The target is ribosomal RNA large subunit methyltransferase E from Gammaproteobacteria.

Target sequence: MARSRTPSPDVARRSAGKSSPTSKTSKGWLKEHFDDQYVQRSWQEGYRSRASYKLLELDDKDRLLTPGMTVIDLGAAPGGWSQVAAEKVGSEGVVIASDILEMDALAGVDFIQGDFTEESVLEEILSTLGERPVDLVMSDMAPNMSGMAAIDQPQAMYLVELALDLAGQTLRPGGTFLAKVFQGEGFDDYLKALRGAFTRVVTRKPSASRARSREVYLLAQGFRG

Starting minibinder sequence: MKPLDELRESFMRPLDRYLDRAVEAAEASGGNEELVEKARRLRRNFDLSKRSFARRRARRARQ

Predicted starting complex, target first:
Amino acid sequence: MARSRTPSPDVARRSAGKSSPTSKTSKGWLKEHFDDQYVQRSWQEGYRSRASYKLLELDDKDRLLTPGMTVIDLGAAPGGWSQVAAEKVGSEGVVIASDILEMDALAGVDFIQGDFTEESVLEEILSTLGERPVDLVMSDMAPNMSGMAAIDQPQAMYLVELALDLAGQTLRPGGTFLAKVFQGEGFDDYLKALRGAFTRVVTRKPSASRARSREVYLLAQGFRG
Amino acid sequence: MKPLDELRESFMRPLDRYLDRAVEAAEASGGNEELVEKARRLRRNFDLSKRSFARRRARRARQ
């Protein structure tokens, strides 16, 4: 099993100096200055990855996270989504995160390391949750790509089936499911399953997603319970 | 039987076929034993998941 990662890039160290404008237009100078501000704002805001901004964009549009919510974050490492969720749900909320990879500790986040394709990881998540109903299950899981679509696509669809299985066991009626899903074989069947289980399902492609990627995010609201 | 259980079963059915093809593709790749073991493990884990789901569904039907 593999994880969707927004690695913490070293790219922030590439440019050190201030440069004079060229003889062309000031447009290039303004763009360079603007890009530096984005990098600095990311560090100033303390987010672990650019993936945090995908969730912030989705939350701004769809109002996913409110104080007091119980949230499960699958494929959490390095913690960009968990960090945003913990901040938004506050001290009265709960965030349970899971990934096959290690993740540095986050205040307000209960982390379970393991391979989500193994039933023991599901059992540990359920044990940590206890009797608490869940408001949001979110998954940014992806397979560790082999380069063979014949393996990668079914593996990706299996991961989102497991995420839906967890959601079906944990979500309260009216709850929300958000998952990264790759377009391809199995996608249409999966979308039909979500539309049967939730009152509203929409497809989102965040601004930070690569245009050539087949990934989209399915947002399913109003769990029928 | 709950409608969600029916919808999930309808997705699991084609996934069964997709995972069989993944094992076949891995075995046909020639000499990549790690890839073959990965595909076979996915197949096994999915089979366990199907049994777990069936047990939970049967328990709900008795209540």

All structures and effects on binding described here were computed, and none has been tested by experiment.

## Design 1: A to W at position 26

A26, in the binder's first helix, only grazed the target's I151. Replacing it with tryptophan was predicted to be strongly deleterious, and the starting design was kept. The variant could not be placed on the target with confidence, so its contacts are unknown. A large ring may simply not fit in the space that alanine occupied.

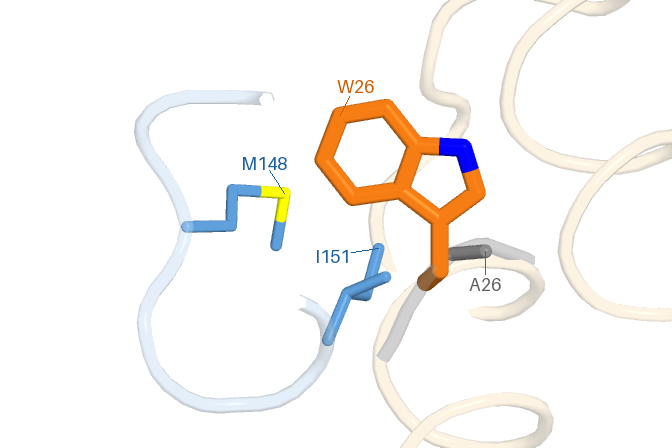
A to W at position 26, laid onto the earlier pose near target M148 and I151, with the old side chain gray, the new one orange and target residues blue. Throughout, dashed lines are the polar contacts of just the one model drawn; the text counts only contacts that most of the models share.

## Design 2: P to W at position 14

P14, also in the first helix, made only marginal contact with target D189. The tryptophan variant ranked higher and became the best design so far. W14 packed against target M157, E185 and G186, although binder A22 lost its contact with target I151. The ring probably covered surface that proline could not reach, and removing a proline may also have steadied the helix.

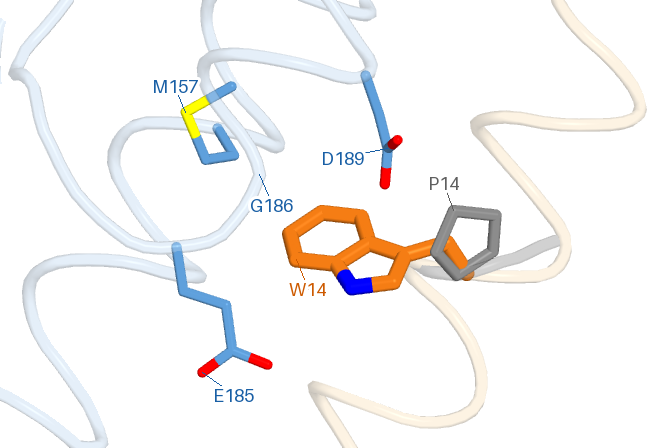
P to W at position 14, with target M157, E185, G186 and D189.

## Design 3: F to H at position 11

The binder's F11 lay against target M157, E161, D189 and Y190. Histidine here was expected to reduce affinity and was not carried forward. H11 formed a hydrogen bond to E161 and still touched D189 and Y190, but no longer packed on M157. In this setting, the polar contact apparently did not make up for the lost hydrophobic one.

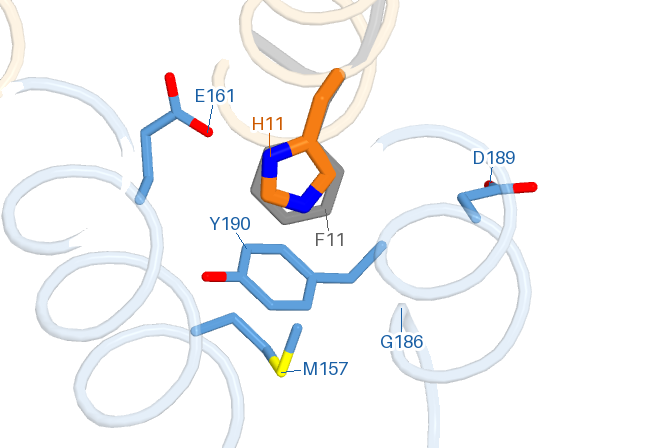
F to H at position 11, with target M157, E161, G186, D189 and Y190.

## Design 4: L to F at position 19

L19 in the first helix lightly touched target P154. With phenylalanine in its place the design ranked far lower, so leucine stayed. F19 packed on target P154 and Y158, while binder S52 in the second helix lost its hydrogen bond to target E119. The larger ring may have disturbed how the two helices sat on the target, though the contacts alone do not explain so large a drop.

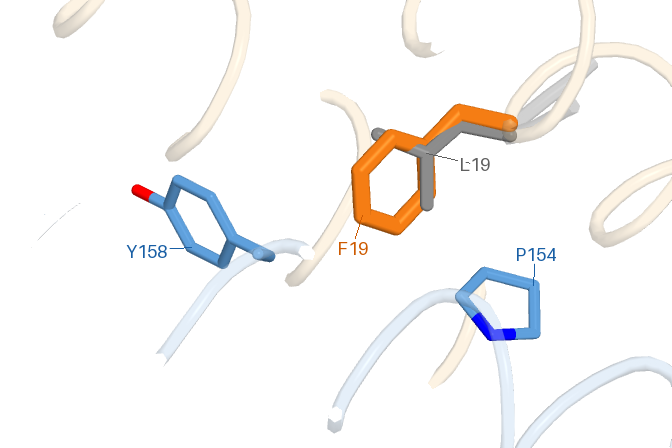
L to F at position 19, with target P154 and Y158.

## Design 5: M to K at position 12

The binder's M12 rested against target E161. Lysine was predicted to be strongly deleterious and was discarded. K12 kept that packing and added a salt bridge to E161, but binder L4 and R8 lost their packing on target L164 and D165, respectively. One possibility is that lysine competed with R8, which already paired with E161, and unsettled the start of the helix.

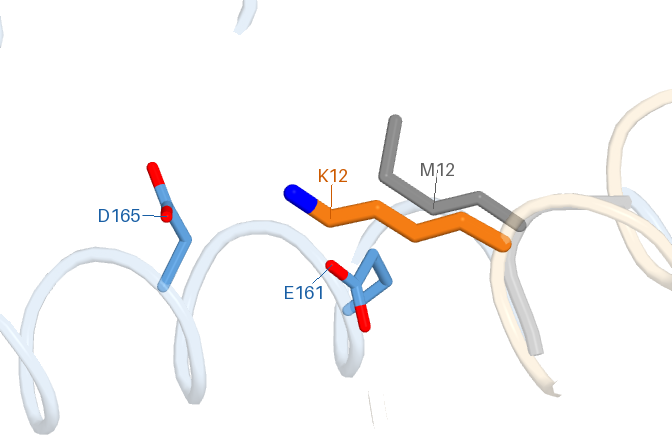
M to K at position 12, with target E161 and D165.

## Design 6: Y to F at position 18

Y18 in the first helix packed against target Q153, P154 and E185. Removing its hydroxyl was predicted to be neutral, and tyrosine was retained. F18 touched the same residues, which suggests that the hydroxyl contributed little in this design.

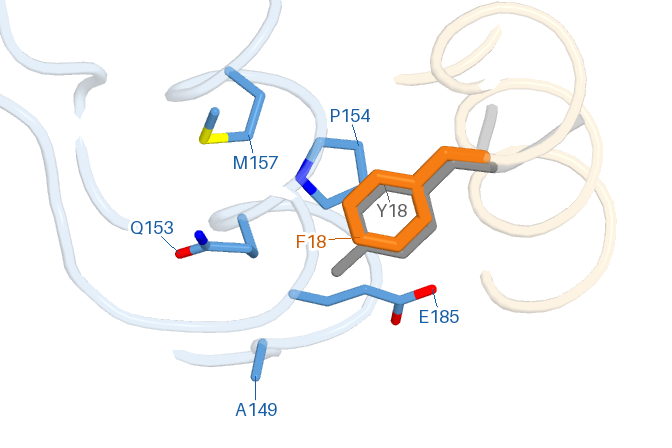
Y to F at position 18, with target A149, Q153, P154, M157 and E185.

## Design 7: N to S at position 45

N45, in the second helix, packed on target Y158 and made a backbone hydrogen bond with it. Serine was expected to enhance affinity, and this became the best design so far. S45 preserved those contacts and added hydrogen bonds to Y158 and the backbone of target T117, while binder S49 gave up its bond to Y158. The shorter side chain probably placed its polar group better in this close approach.

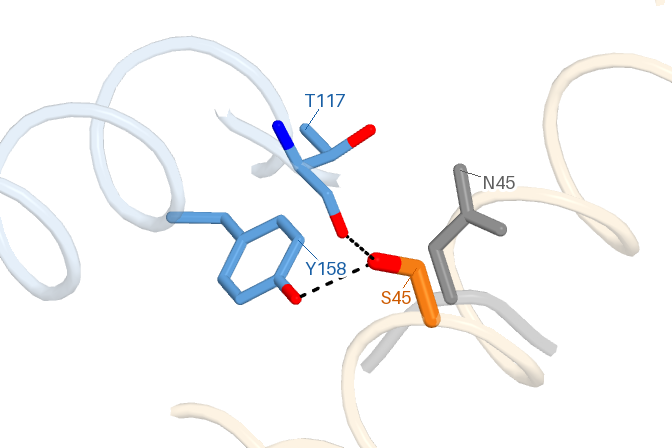
N to S at position 45, with target T117 and Y158.

## Design 8: Y to R at position 18

The binder's Y18 still lay against target Q153, P154 and E185. The arginine variant ranked higher and took over as the best design so far. R18 kept the packing on P154 and formed a salt bridge with E185, while binder R21 lost its own bridge to that residue. Arginine likely suited the site because its aliphatic stem could cover the proline while its tip met the acid, a pairing neither aromatic residue offered.

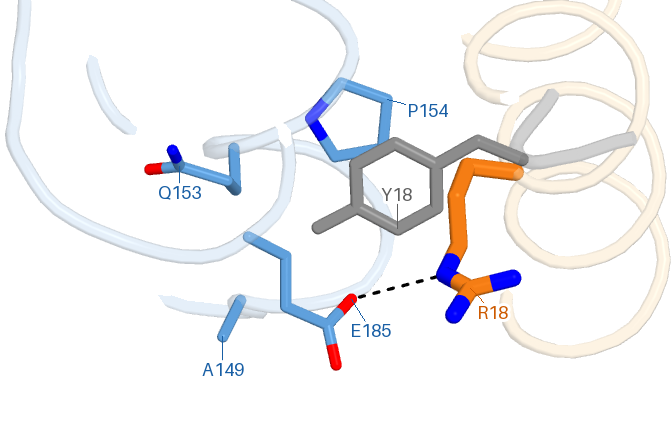
Y to R at position 18, with target A149, Q153, P154 and E185.

## Design 9: R to Y at position 8

R8, early in the first helix, formed salt bridges with target E161 and D165 and packed on L164 and D165. The mutation to tyrosine was predicted to be deleterious, so arginine remained. Y8 packed on E161 and hydrogen bonded to it, but lost D165 and L164. A neutral ring seems a poor substitute for a positive group that can span neighboring acids.

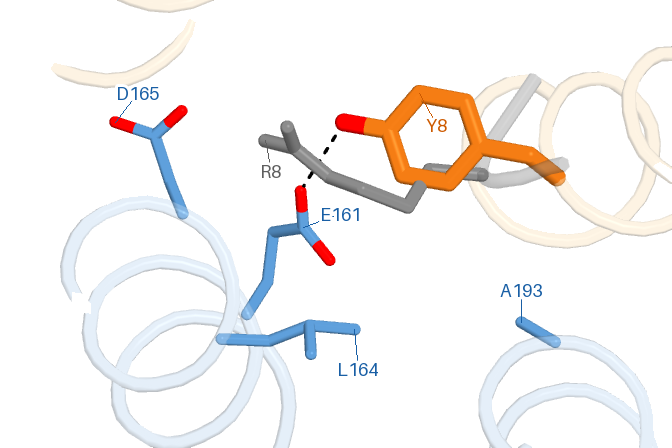
R to Y at position 8, with target E161, L164, D165 and A193.

## Design 10: F to H at position 11

In the binder now carrying S45 and R18, F11 packed on target M157, E161, G186, D189 and Y190. Histidine was predicted to be beneficial in this background, and the variant became the best design so far. H11 hydrogen bonded to E161 and packed on M157, E161 and Y190. Unlike in design 3, it gained the polar contact without giving up M157, which may account for the reversal. The value of this mutation appeared to depend on the rest of the binder.

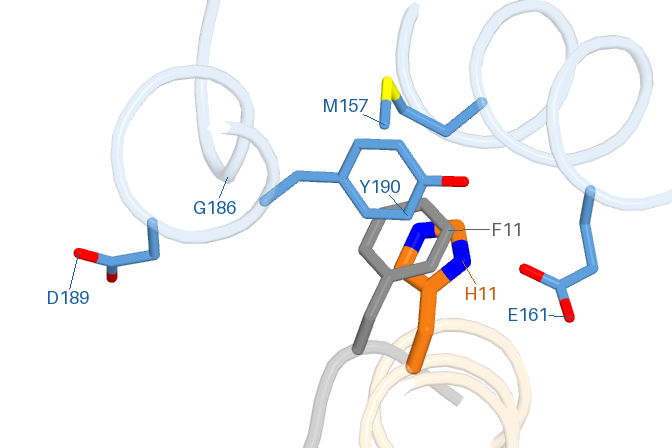
F to H at position 11 in the later background, with target M157, E161, G186, D189 and Y190.

## Design 11: R to W at position 56

R56, late in the second helix, made salt bridges with target E119 and D165 and packed on L122. Tryptophan was expected to reduce affinity sharply and was not adopted. W56 merely brushed target G168. The likely cost was the loss of charge pairing in an acidic region, with almost no packing gained in return.

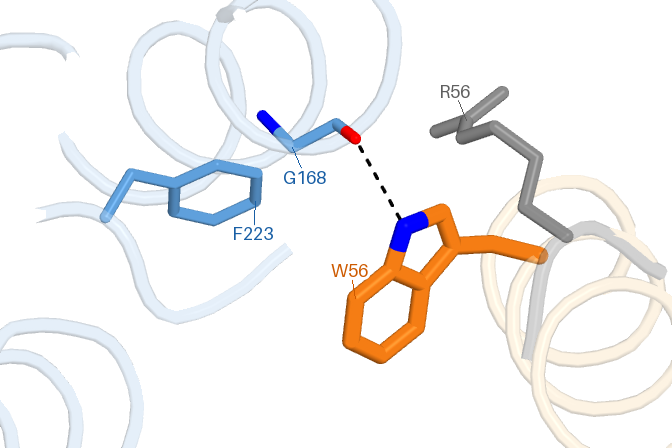
R to W at position 56, with the old binder laid onto the new pose and target G168 and F223 drawn.

## Design 12: K to N at position 2

K2, in the binder's N-terminal loop, had only a slight contact with target G225. The asparagine variant ranked about the same, and lysine was left in place. N2 made no lasting contact with the target, consistent with a peripheral position that contributed little.

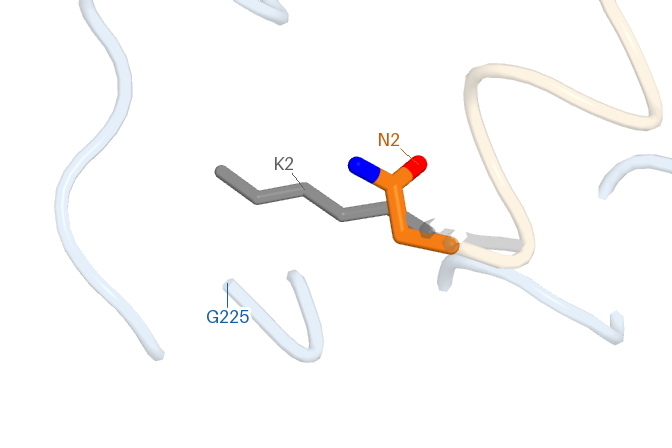
K to N at position 2, with target G225.

## Design 13: K to A at position 38

K38 in the second helix hydrogen bonded to the backbone of target N144 and packed on S146 and I151. Shortening it to alanine was predicted to be deleterious, so K38 stayed. A38 had no persistent target contact, and binder A39 also lost its packing on I151. A side chain this small may have left that edge of the interface poorly supported.

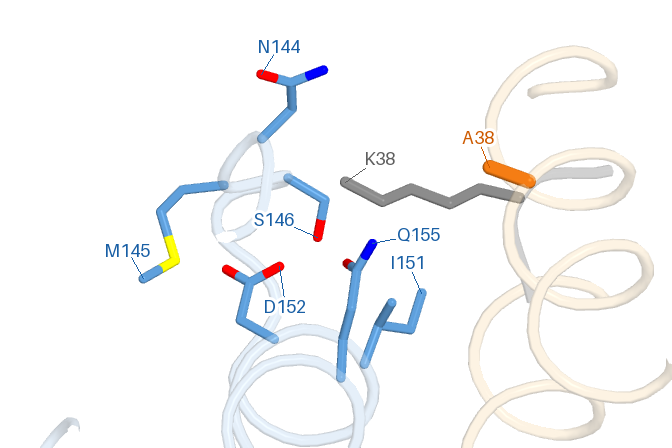
K to A at position 38, with target N144, M145, S146, I151, D152 and Q155.

## Design 14: K to E at position 38

This mutation replaced the same lysine, which touched target N144, S146 and I151, with an acid. The predicted effect was neutral, and the best design so far was unchanged. E38 only skimmed target Q155, so neither the positive charge nor the bond to N144 appeared essential. Length or polarity might explain why glutamate was tolerated and alanine was not, but the contacts do not settle it.

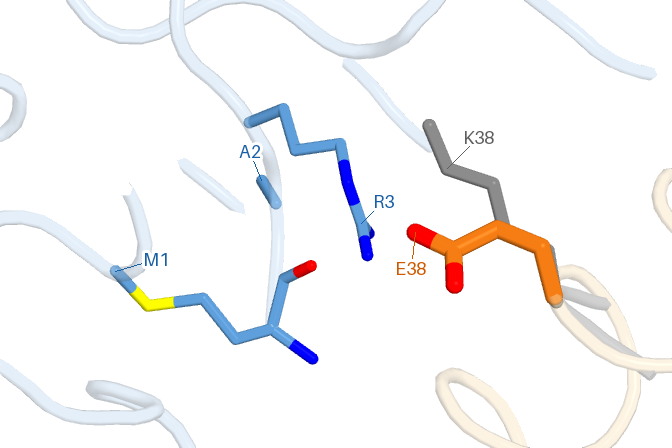
K to E at position 38, with the old binder laid onto the new pose and target M1, A2 and R3 drawn.

## Design 15: R to K at position 55

R55 in the second helix formed a salt bridge with target E119. Lysine was expected to leave affinity essentially unchanged and was not carried forward. K55 held no steady contact with the target. The bridge was probably dispensable, perhaps because binder R56 could also pair with E119.

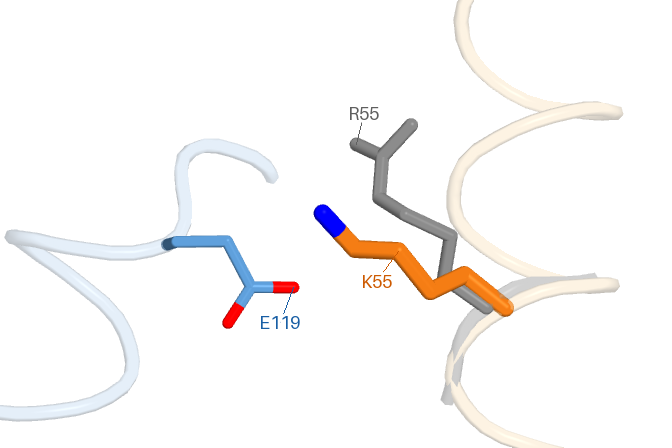
R to K at position 55, with target E119.

## Design 16: R to E at position 60

R60, near the binder's C terminus, was at the limit of contact with target Q169. Reversing its charge was predicted to be neutral, and arginine was kept. E60 did not engage the target, so this position probably lay too far out for its charge to matter.

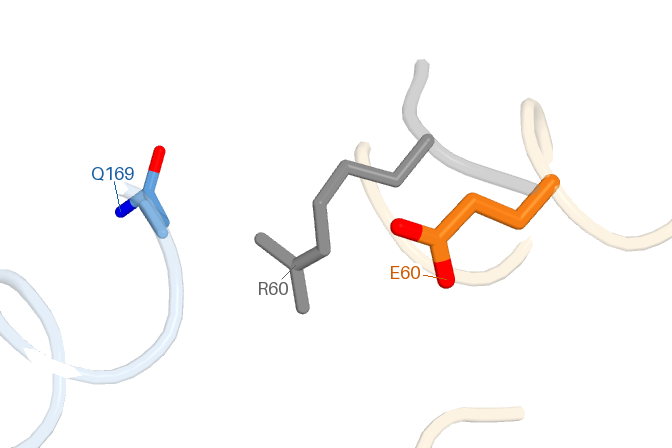
R to E at position 60, with target Q169.

## Design 17: W to Y at position 14

The binder's W14 packed against target P154, M157, E185 and G186. With tyrosine the design ranked higher and became the best design so far. Y14 covered the same residues and added a hydrogen bond to the backbone of E185. It probably kept the benefit of an aromatic ring while supplying a polar group that the target loop could accept.

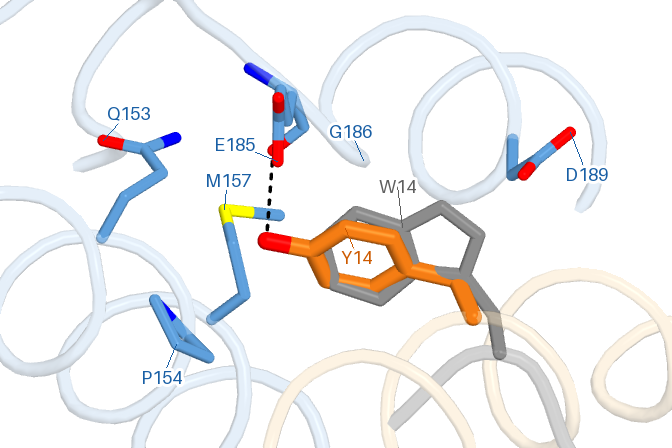
W to Y at position 14, with target Q153, P154, M157, E185, G186 and D189.

## The final design

Design 17 was the best overall. It ranked far higher than the start and had a confidently predicted interface. Its mutations were F to H at position 11, P to Y at position 14 (by way of W), Y to R at position 18 and N to S at position 45.

Final sequence: MKPLDELRESHMRYLDRRLDRAVEAAEASGGNEELVEKARRLRRSFDLSKRSFARRRARRARQ

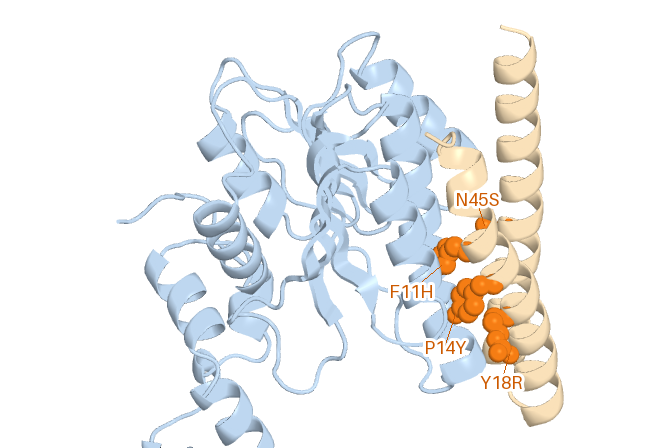
The final complex, with the target pale blue, the binder pale orange and side chains that differ from the start as orange spheres.

## What the predictions favor

The modeled interface centered on the target helix bearing P154, M157, Y158, E161 and D165, with the E185 and G186 loop alongside. The predictions favored binder side chains that combined packing with a polar contact there: tyrosine at 14 and arginine at 18, both reaching P154 and E185. Histidine at 11 was favored only in the later background, where it both packed on M157 and bonded to E161. On the second helix, a small hydroxyl side chain at 45 suited target Y158. Binder L15, L42 and F46 also packed along the central target helix but were never varied.

Arginines at binder positions 8 and 56 paired with the target's acids around D165, and the predictions favored keeping them over the aromatic replacements tried. They also favored methionine over lysine at 12 and a longer polar residue over alanine at 38, and argued against enlarging L19 or A26 to an aromatic ring. Positions 2, 55 and 60 tolerated the mutations tried. An added contact was no guarantee of higher predicted affinity, since K12 and F19 each gained one and ranked far lower.